# Fitting a nanobody to ribosomal protein bS6m

The surface this nanobody covers is a helix and the neighboring strands of bS6m, a small ribosomal subunit protein from birds (Neognathae). It mixes hydrophobic side chains with charged ones. All structures and binding outcomes here are computed; none are measured.

Target: MPRYELALILKAMQRPETAAVLKRTVEALMERGAIVRNLENLGERALPYKISKHNHRHRRGGYFLVDLEGPPSIVSTMMDHLGRDIDIIRRAFIKYPVSKTEECSGIVPVNCEDKLIPKKK

Starting nanobody: QVQLVESGGGLVQPGGSLRLSCAASGFILIASDIYWVRQAPGKGPEWLSHMEPDGGSTKYTDSVKGRFTISRDNAKNTLYLQMNSLKPDDTAVYYCVAINYDKTIRVYWGQGTQVTVSS

Structure prediction before any mutation:
């Protein structure tokens, strides 16, 4: 199965609310056939610009990475799912390269599943 | 050192029963969300059951509901999956997964144990 990183920016919230968002996100991935390998908290950070999402302007967000393996269809279905979550400011899938073990310099989010992989109907 | 170790897999005939164990070390199981996941040959992974932290609910996917029972022994820090009325379609590698979403945000996977249901 292809391997992805799901980058998430959550609105700044208390730990119980943050935990709830992470839990429903991970469970939604599992329901769609993903193997969640790791979950990382990168910390709360100032956004590079104000982001208006769900009728709120956000200046700070909690950054998280989800390391997963899953079917290619998971990108489109999860992008739709996460886009409706009022506590998620941004989400992006990053596909791991399969031809080499060399790591890419830095993380480059991709906001469209169609740009990550060819999708079959 | 944090570790999950599954055991109890093996060969069993259709209609038989098997109990899988998942022993945790280096963290406390009762404070985590716990899942059983299986992966059959050539198929994607399937979550089977979920046990919330202490006092929470337990859920099962439809394909195993009524046949499989998840349980926990807090004194031994061990999770169990009782599998009854086994079918050839239950043949897979079975994993336990623990996820902490609150204080220590981490995912822990076991190495898996093979279950084969064949006559």
């Amino acid at each position: 199965m292809p391997r992805y990183e799901l980058a998430l920016i959550l609105k700044a919230m208390q730990r119980p609310e943050t935990a709830a968002v992470l839990k429903r996100t991970v469970e939604a991935l599992m329901e769609r056939g993903a193997i969640v390998r790791n979950l990382e908290n990168l910390g709360e950070r100032a956004l590079p610009y104000k982001i208006s999402k769900h009728n709120h302007r956000h200046r700070r967000g909690g950054y998280f990475l989800v390391d997963l393996e899953g079917p290619p269809s998971i990108v489109s279905t999860m992008m739709d799912h996460l886009g409706r979550d009022i506590d998620i400011i941004r989400r992006a899938f990053i596909k791991y390269p399969v031809s080499k073990t060399e790591e890419c310099s830095g993380i480059v989010p991709v906001n469209c599943e169609d740009k990550l992989i060819p999708k079959k109907k | 050192q944090v570790q999950l170790v599954e055991s109890g897999g093996g060969l069993v005939q259709p209609g038989g029963s098997l109990r899988l164990s998942c022993a945790a070390s280096g963290f406390i199981l009762i404070a985590s969300d716990i899942y059983w996941v299986r992966q059959a040959p050539g198929k994607g992974p399937e979550w089977l059951s979920h046990m919330e932290p202490d006092g929470g609910s337990t859920k099962y996917t439809d394909s195993v509901k009524g046949r499989f029972t998840i349980s926990r022994d807090n004194a031994k820090n061990t999770l169990y999956l009782q599998m009854n009325s086994l079918k050839p379609d239950d043949t897979a590698v079975y994993y336990c997964v623990a996820i902490n979403y609150d204080k220590t945000i981490r995912v822990y996977w076991g190495q898996g144990t093979q279950v084969t249901v064949s006559s």

Numbering runs sequentially along each chain, without an antibody numbering scheme. Every mutation is in the binder, and each mutant is compared with the best so far, the working design.

At the start, the binder's Asp33 and Glu52 form salt bridges with target Lys23. Its CDR3 loop reaches across helix and strand, while framework residues meet the strand around target Ile35.

## Mutant 1

With tyrosine 101 to tryptophan, aspartate 102 to glutamate and isoleucine 105 to valine, all in CDR3, predicted binding gets much worse. Trp101 keeps the tyrosine's partners, but Glu102 loses the salt bridge to target Arg15 and the shorter Val105 leaves target Phe64. No single cause is isolated.

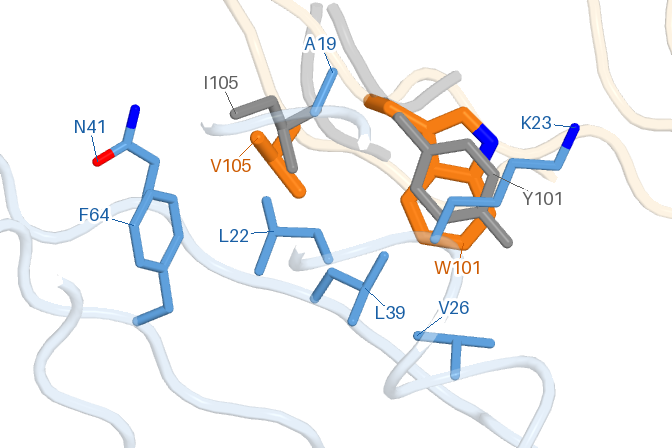
Trp101 and Val105 near target Leu22, Leu39 and Phe64, with old side chains gray, new ones orange and target residues blue. Throughout, dashed lines are the polar contacts of just the one model drawn; the text goes by what most predictions agree on, which may be fewer bonds.

## Mutant 2

Carrying isoleucine 99 to methionine, tyrosine 101 to asparagine, isoleucine 105 to valine and valine 107 to leucine, the binder is expected to bind far worse. No reliable complex emerges. A small, polar asparagine probably cannot cover target Leu22, Val26 and Leu39 as the tyrosine ring does.

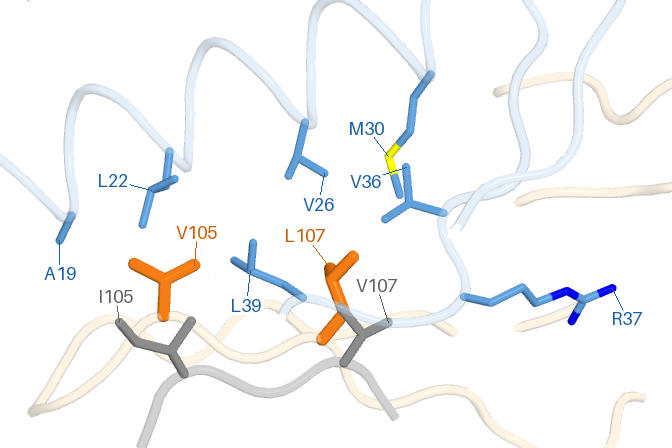
Val105 and Leu107 with target Leu22, Arg37 and Leu39.

## Mutant 3

The mutant combining isoleucine 99 to phenylalanine, isoleucine 105 to valine and arginine 106 to serine is predicted to bind about equally well. Ile99 only grazed the target, whereas Phe99 settles against its Val26, Met30, Val36 and Leu39. Losing target Phe64 at position 105, and Asp102's salt bridge, may cancel that gain. The starting design stays.

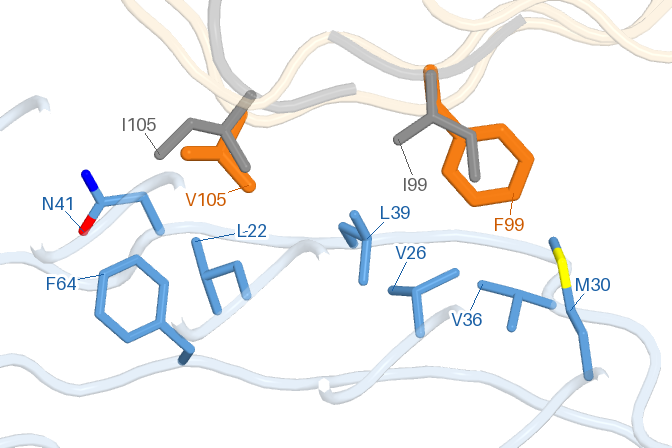
Val105 and Phe99 with target Val26, Met30 and Leu39.

## Mutant 4

The predicted effect of aspartate 33 to lysine, glutamate 52 to glycine, tyrosine 101 to arginine and valine 107 to isoleucine is strongly negative. The binder finds no dependable placement. Both acidic partners of target Lys23 are gone, and the new positive charges nearby would plausibly repel it.

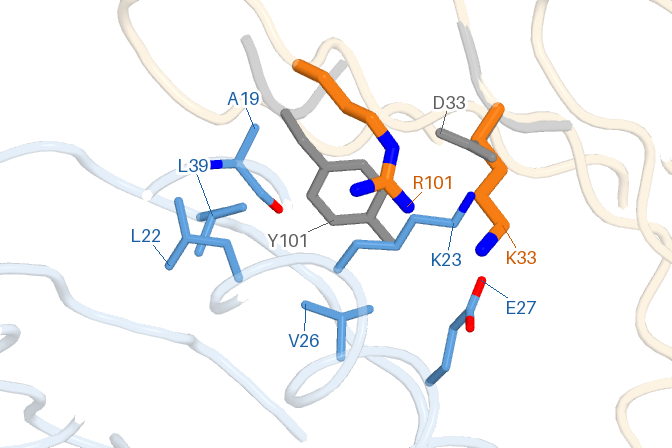
Arg101 and Lys33, overlaid on the earlier pose, near target Lys23 and Glu27.

## Mutant 5

Against the working design, isoleucine 34 to methionine, isoleucine 99 to phenylalanine, lysine 103 to tyrosine and isoleucine 105 to valine are predicted to make a better binder. Phe99 meets target Val26 and Val36, and Val105 keeps the isoleucine's contacts this time. Tyr103 rests against target Arg15, replacing a like charge that hardly touched it. Met34 has no steady contact.

Framework Trp47 gains target Met30, Ile35 and a hydrogen bond to the Ala34 backbone, though binder Tyr35 and Trp109 lose hydrogen bonds. Since mutant 3 also has Phe99 and Val105, that pair alone may not explain the gain. All four mutations enter the working design.

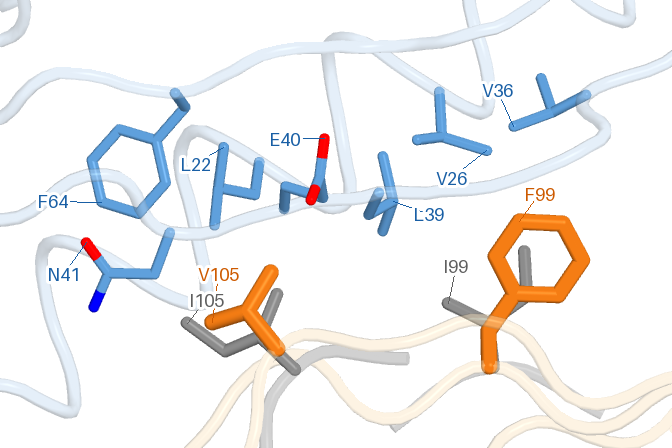
Val105 and Phe99 with target Val26, Val36 and Phe64.

## Mutant 6

Built into the working design, aspartate 54 to tyrosine, serine 57 to glycine and valine 105 to glutamate loosen predicted binding. The two CDR2 positions have no steady target contact. Glu105 hydrogen-bonds to target Asn41 but gives up Leu22, Leu39 and Phe64, suggesting that a charge suits this hydrophobic patch poorly.

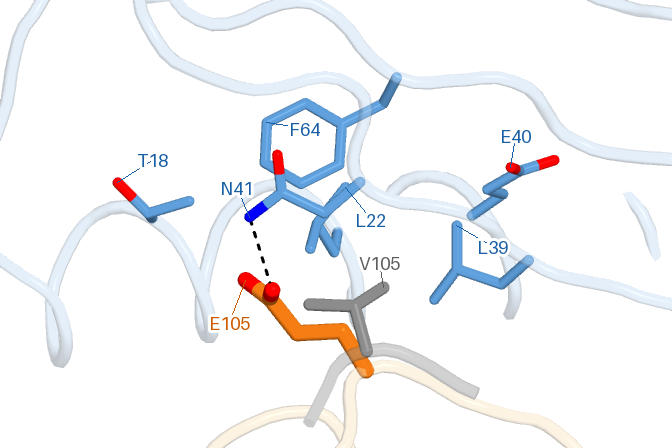
Glu105 with target Leu39, Asn41 and Phe64.

## Mutant 7

When it comes to tyrosine 35 to tryptophan, tyrosine 101 to glutamate, tyrosine 103 to phenylalanine and arginine 106 to tyrosine, modelled binding gets much worse. The binder shifts. Trp35 reaches more of the target helix and Tyr106 lands on the Phe64 patch, but Glu101 retains only target Ala19 and Phe103 leaves Arg15. The new contacts apparently cannot make up for those lost.

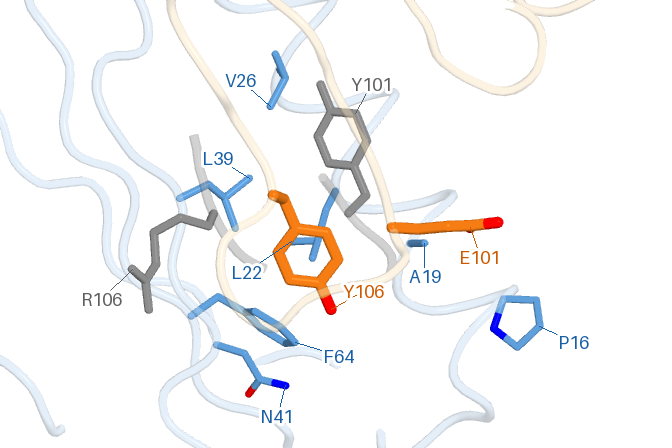
Glu101 and Tyr106 with target Ala19, Leu22 and Phe64.

## Mutant 8

With tyrosine 101 to valine, tyrosine 103 to aspartate and valine 105 to arginine in place, the binder is expected to bind far worse. Its position becomes uncertain. Removing two rings and putting a charge against the target's hydrophobic patch could each contribute.

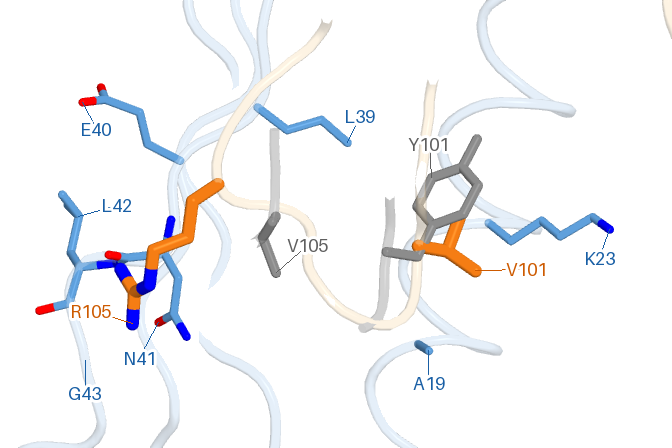
Arg105 and Val101, overlaid on the earlier pose, near target Lys23, Leu39 and Asn41.

## Mutant 9

The combination of serine 32 to leucine, glutamate 52 to aspartate, aspartate 102 to glutamate and valine 105 to glutamate is judged far worse in predicted binding. Leu32 makes no steady contact, Asp52 keeps the salt bridge to target Lys23, and Glu102 leans on target Arg15 and Ala19. The visible loss is again at position 105, where glutamate merely brushes target Leu39.

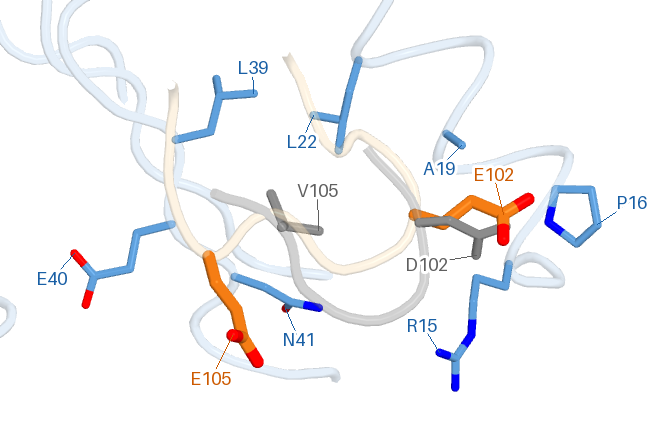
Glu105 and Glu102 with target Arg15, Ala19 and Leu39.

## Mutant 10

The computed effect of aspartate 33 to tryptophan, phenylalanine 99 to proline, asparagine 100 to glutamine and tyrosine 101 to glutamate is sharply negative. No trustworthy pose remains. The mutations remove a salt bridge to target Lys23 and the rings covering target Val26, and proline may also distort CDR3.

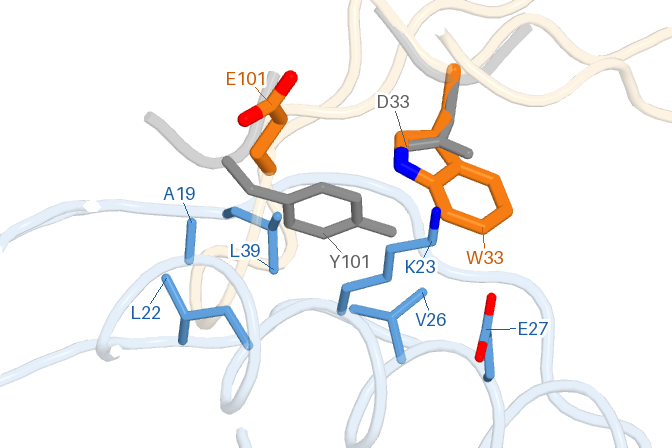
Glu101 and Trp33, overlaid on the earlier pose, near target Lys23 and Val26.

## Mutant 11

Against the working design, leucine 29 to valine, asparagine 100 to aspartate and aspartate 102 to tyrosine are predicted to improve the binder. Asp102 was by now only skimming the helix. Tyr102 lies against target Arg15, Pro16 and Ala19, while binder Tyr103 eases away from Arg15.

An aromatic ring suits the flat face of an arginine and the nonpolar surface of a proline. With Val29 and Asp100 making no steady contact, Tyr102 is the likeliest contributor, though it is not tested alone. All three mutations carry forward.

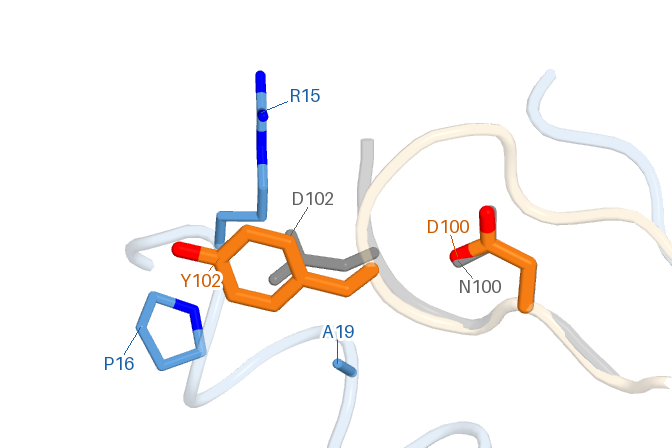
Tyr102 and Asp100 with target Arg15, Pro16 and Ala19.

## Mutant 12

Introduced together, aspartate 33 to glutamate, tyrosine 102 to glycine, valine 105 to threonine and valine 107 to alanine weaken modelled binding. Glu33 preserves the salt bridge to target Lys23. Gly102 and Ala107 offer only backbone hydrogen bonds, to target Arg15 and Asn38, and Thr105 loses target Leu39. Reduced nonpolar packing is the likely cost.

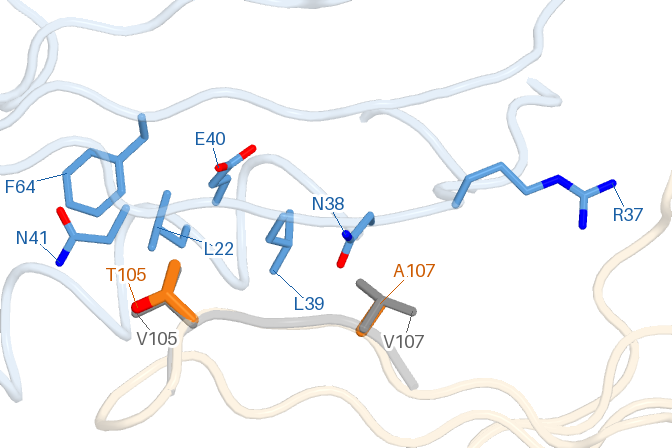
Thr105 and Ala107 with target Asn38, Leu39 and Phe64.

## Mutant 13

As for proline 53 to methionine, tyrosine 101 to phenylalanine and tyrosine 103 to phenylalanine, predicted binding gets worse. Both rings keep their partners, Met53 loses a faint contact with target Lys23, and binder Val107 slips off target Leu39. These small changes do not clearly explain the drop.

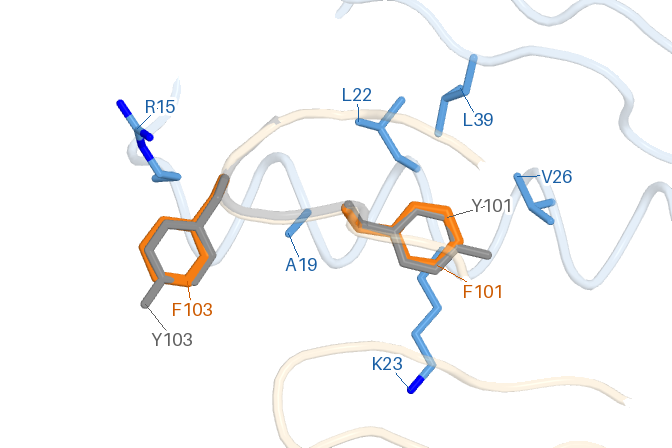
Phe101 and Phe103 with target Arg15, Leu22 and Lys23.

## Mutant 14

Given aspartate 33 to tyrosine, tyrosine 101 to valine, tyrosine 102 to lysine and tyrosine 103 to arginine, the binder is expected to bind much worse. It has no convincing pose. Asp33's salt bridge and the CDR3 tyrosines disappear, and positive charges near target Arg15 probably add repulsion.

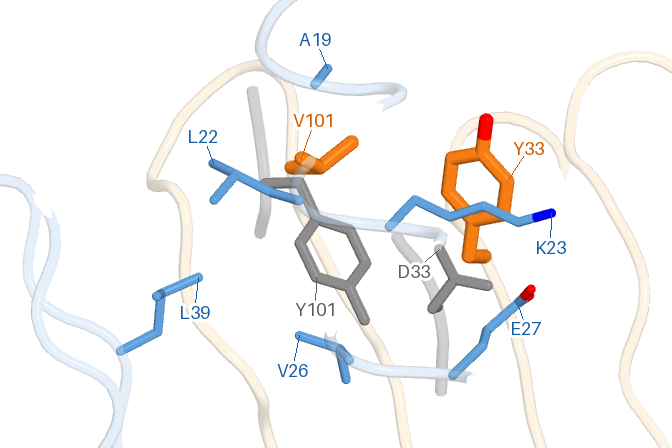
Val101 and Tyr33 with target Lys23, Val26 and Glu27.

## Mutant 15

The mutant with phenylalanine 99 to valine, tyrosine 101 to proline and valine 107 to alanine comes out far worse in computed binding. No reliable complex forms. All three side chains shrink, presumably leaving target Val26, Met30 and Leu39 poorly covered.

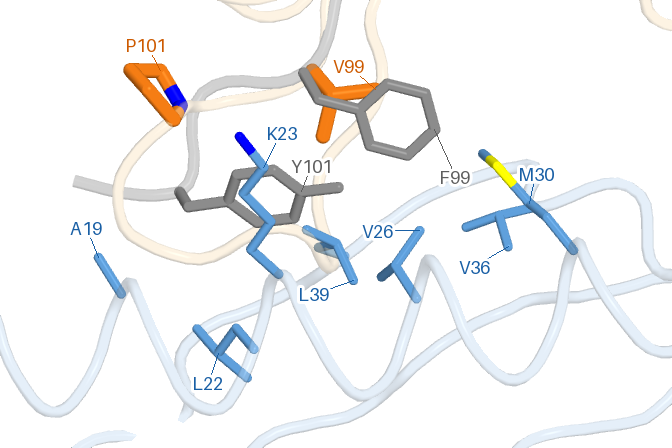
Pro101 and Val99, overlaid on the earlier pose, near target Val26, Met30 and Leu39.

## Mutant 16

The predicted effect of glutamate 52 to glutamine, tyrosine 101 to leucine, valine 105 to tyrosine and arginine 106 to tyrosine is strongly negative. Gln52 removes a like charge near target Glu27, Tyr105 adds target Leu22, and Tyr106 stays peripheral. Leu101, however, loses target Ala19, Val26 and Leu39, suggesting that hydrophobicity without the ring's reach is not enough.

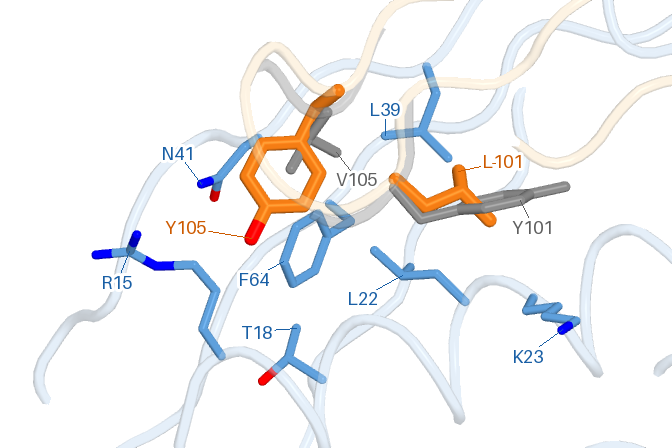
Tyr105 and Leu101 with target Leu22, Lys23 and Leu39.

## What this target wants

The best design overall is mutant 11, which includes the mutations of mutant 5. It has a confidently modelled interface and is predicted to bind better than the start.

Final nanobody: QVQLVESGGGLVQPGGSLRLSCAASGFIVIASDMYWVRQAPGKGPEWLSHMEPDGGSTKYTDSVKGRFTISRDNAKNTLYLQMNSLKPDDTAVYYCVAFDYYYTVRVYWGQGTQVTVSS

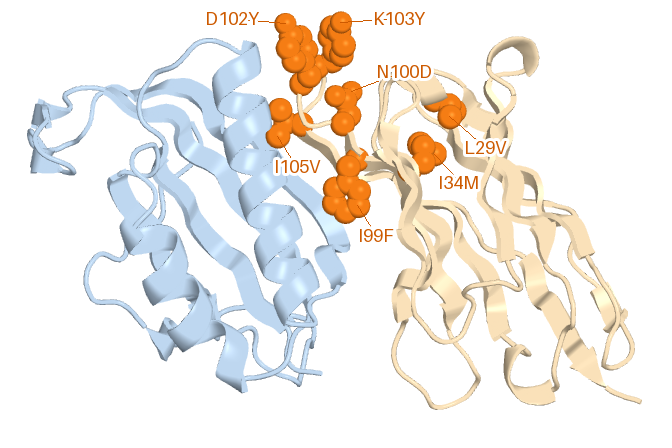
The final complex, with the target pale blue, the binder pale orange and side chains that differ from the start as orange spheres.

The predictions favor aromatic rings along the target helix: binder Tyr101 over Ala19, Leu22, Lys23, Val26 and Leu39, Phe99 against Val26, Met30 and Val36, and Tyr102 against Arg15 and Pro16. Every mutant that replaces Tyr101 fares worse, even with another ring, although other mutations always accompany the swap.

On the strands, they favor compact hydrophobic side chains at binder positions 105 and 107, beside target Leu39, with framework Trp47 and Trp109 around target Ile35. An acidic residue at binder position 33 complements target Lys23.

The changes to avoid, by these predictions, are a charge at position 105, smaller side chains in place of the contacting CDR3 rings, and added positive charge facing target Arg15 or Lys23.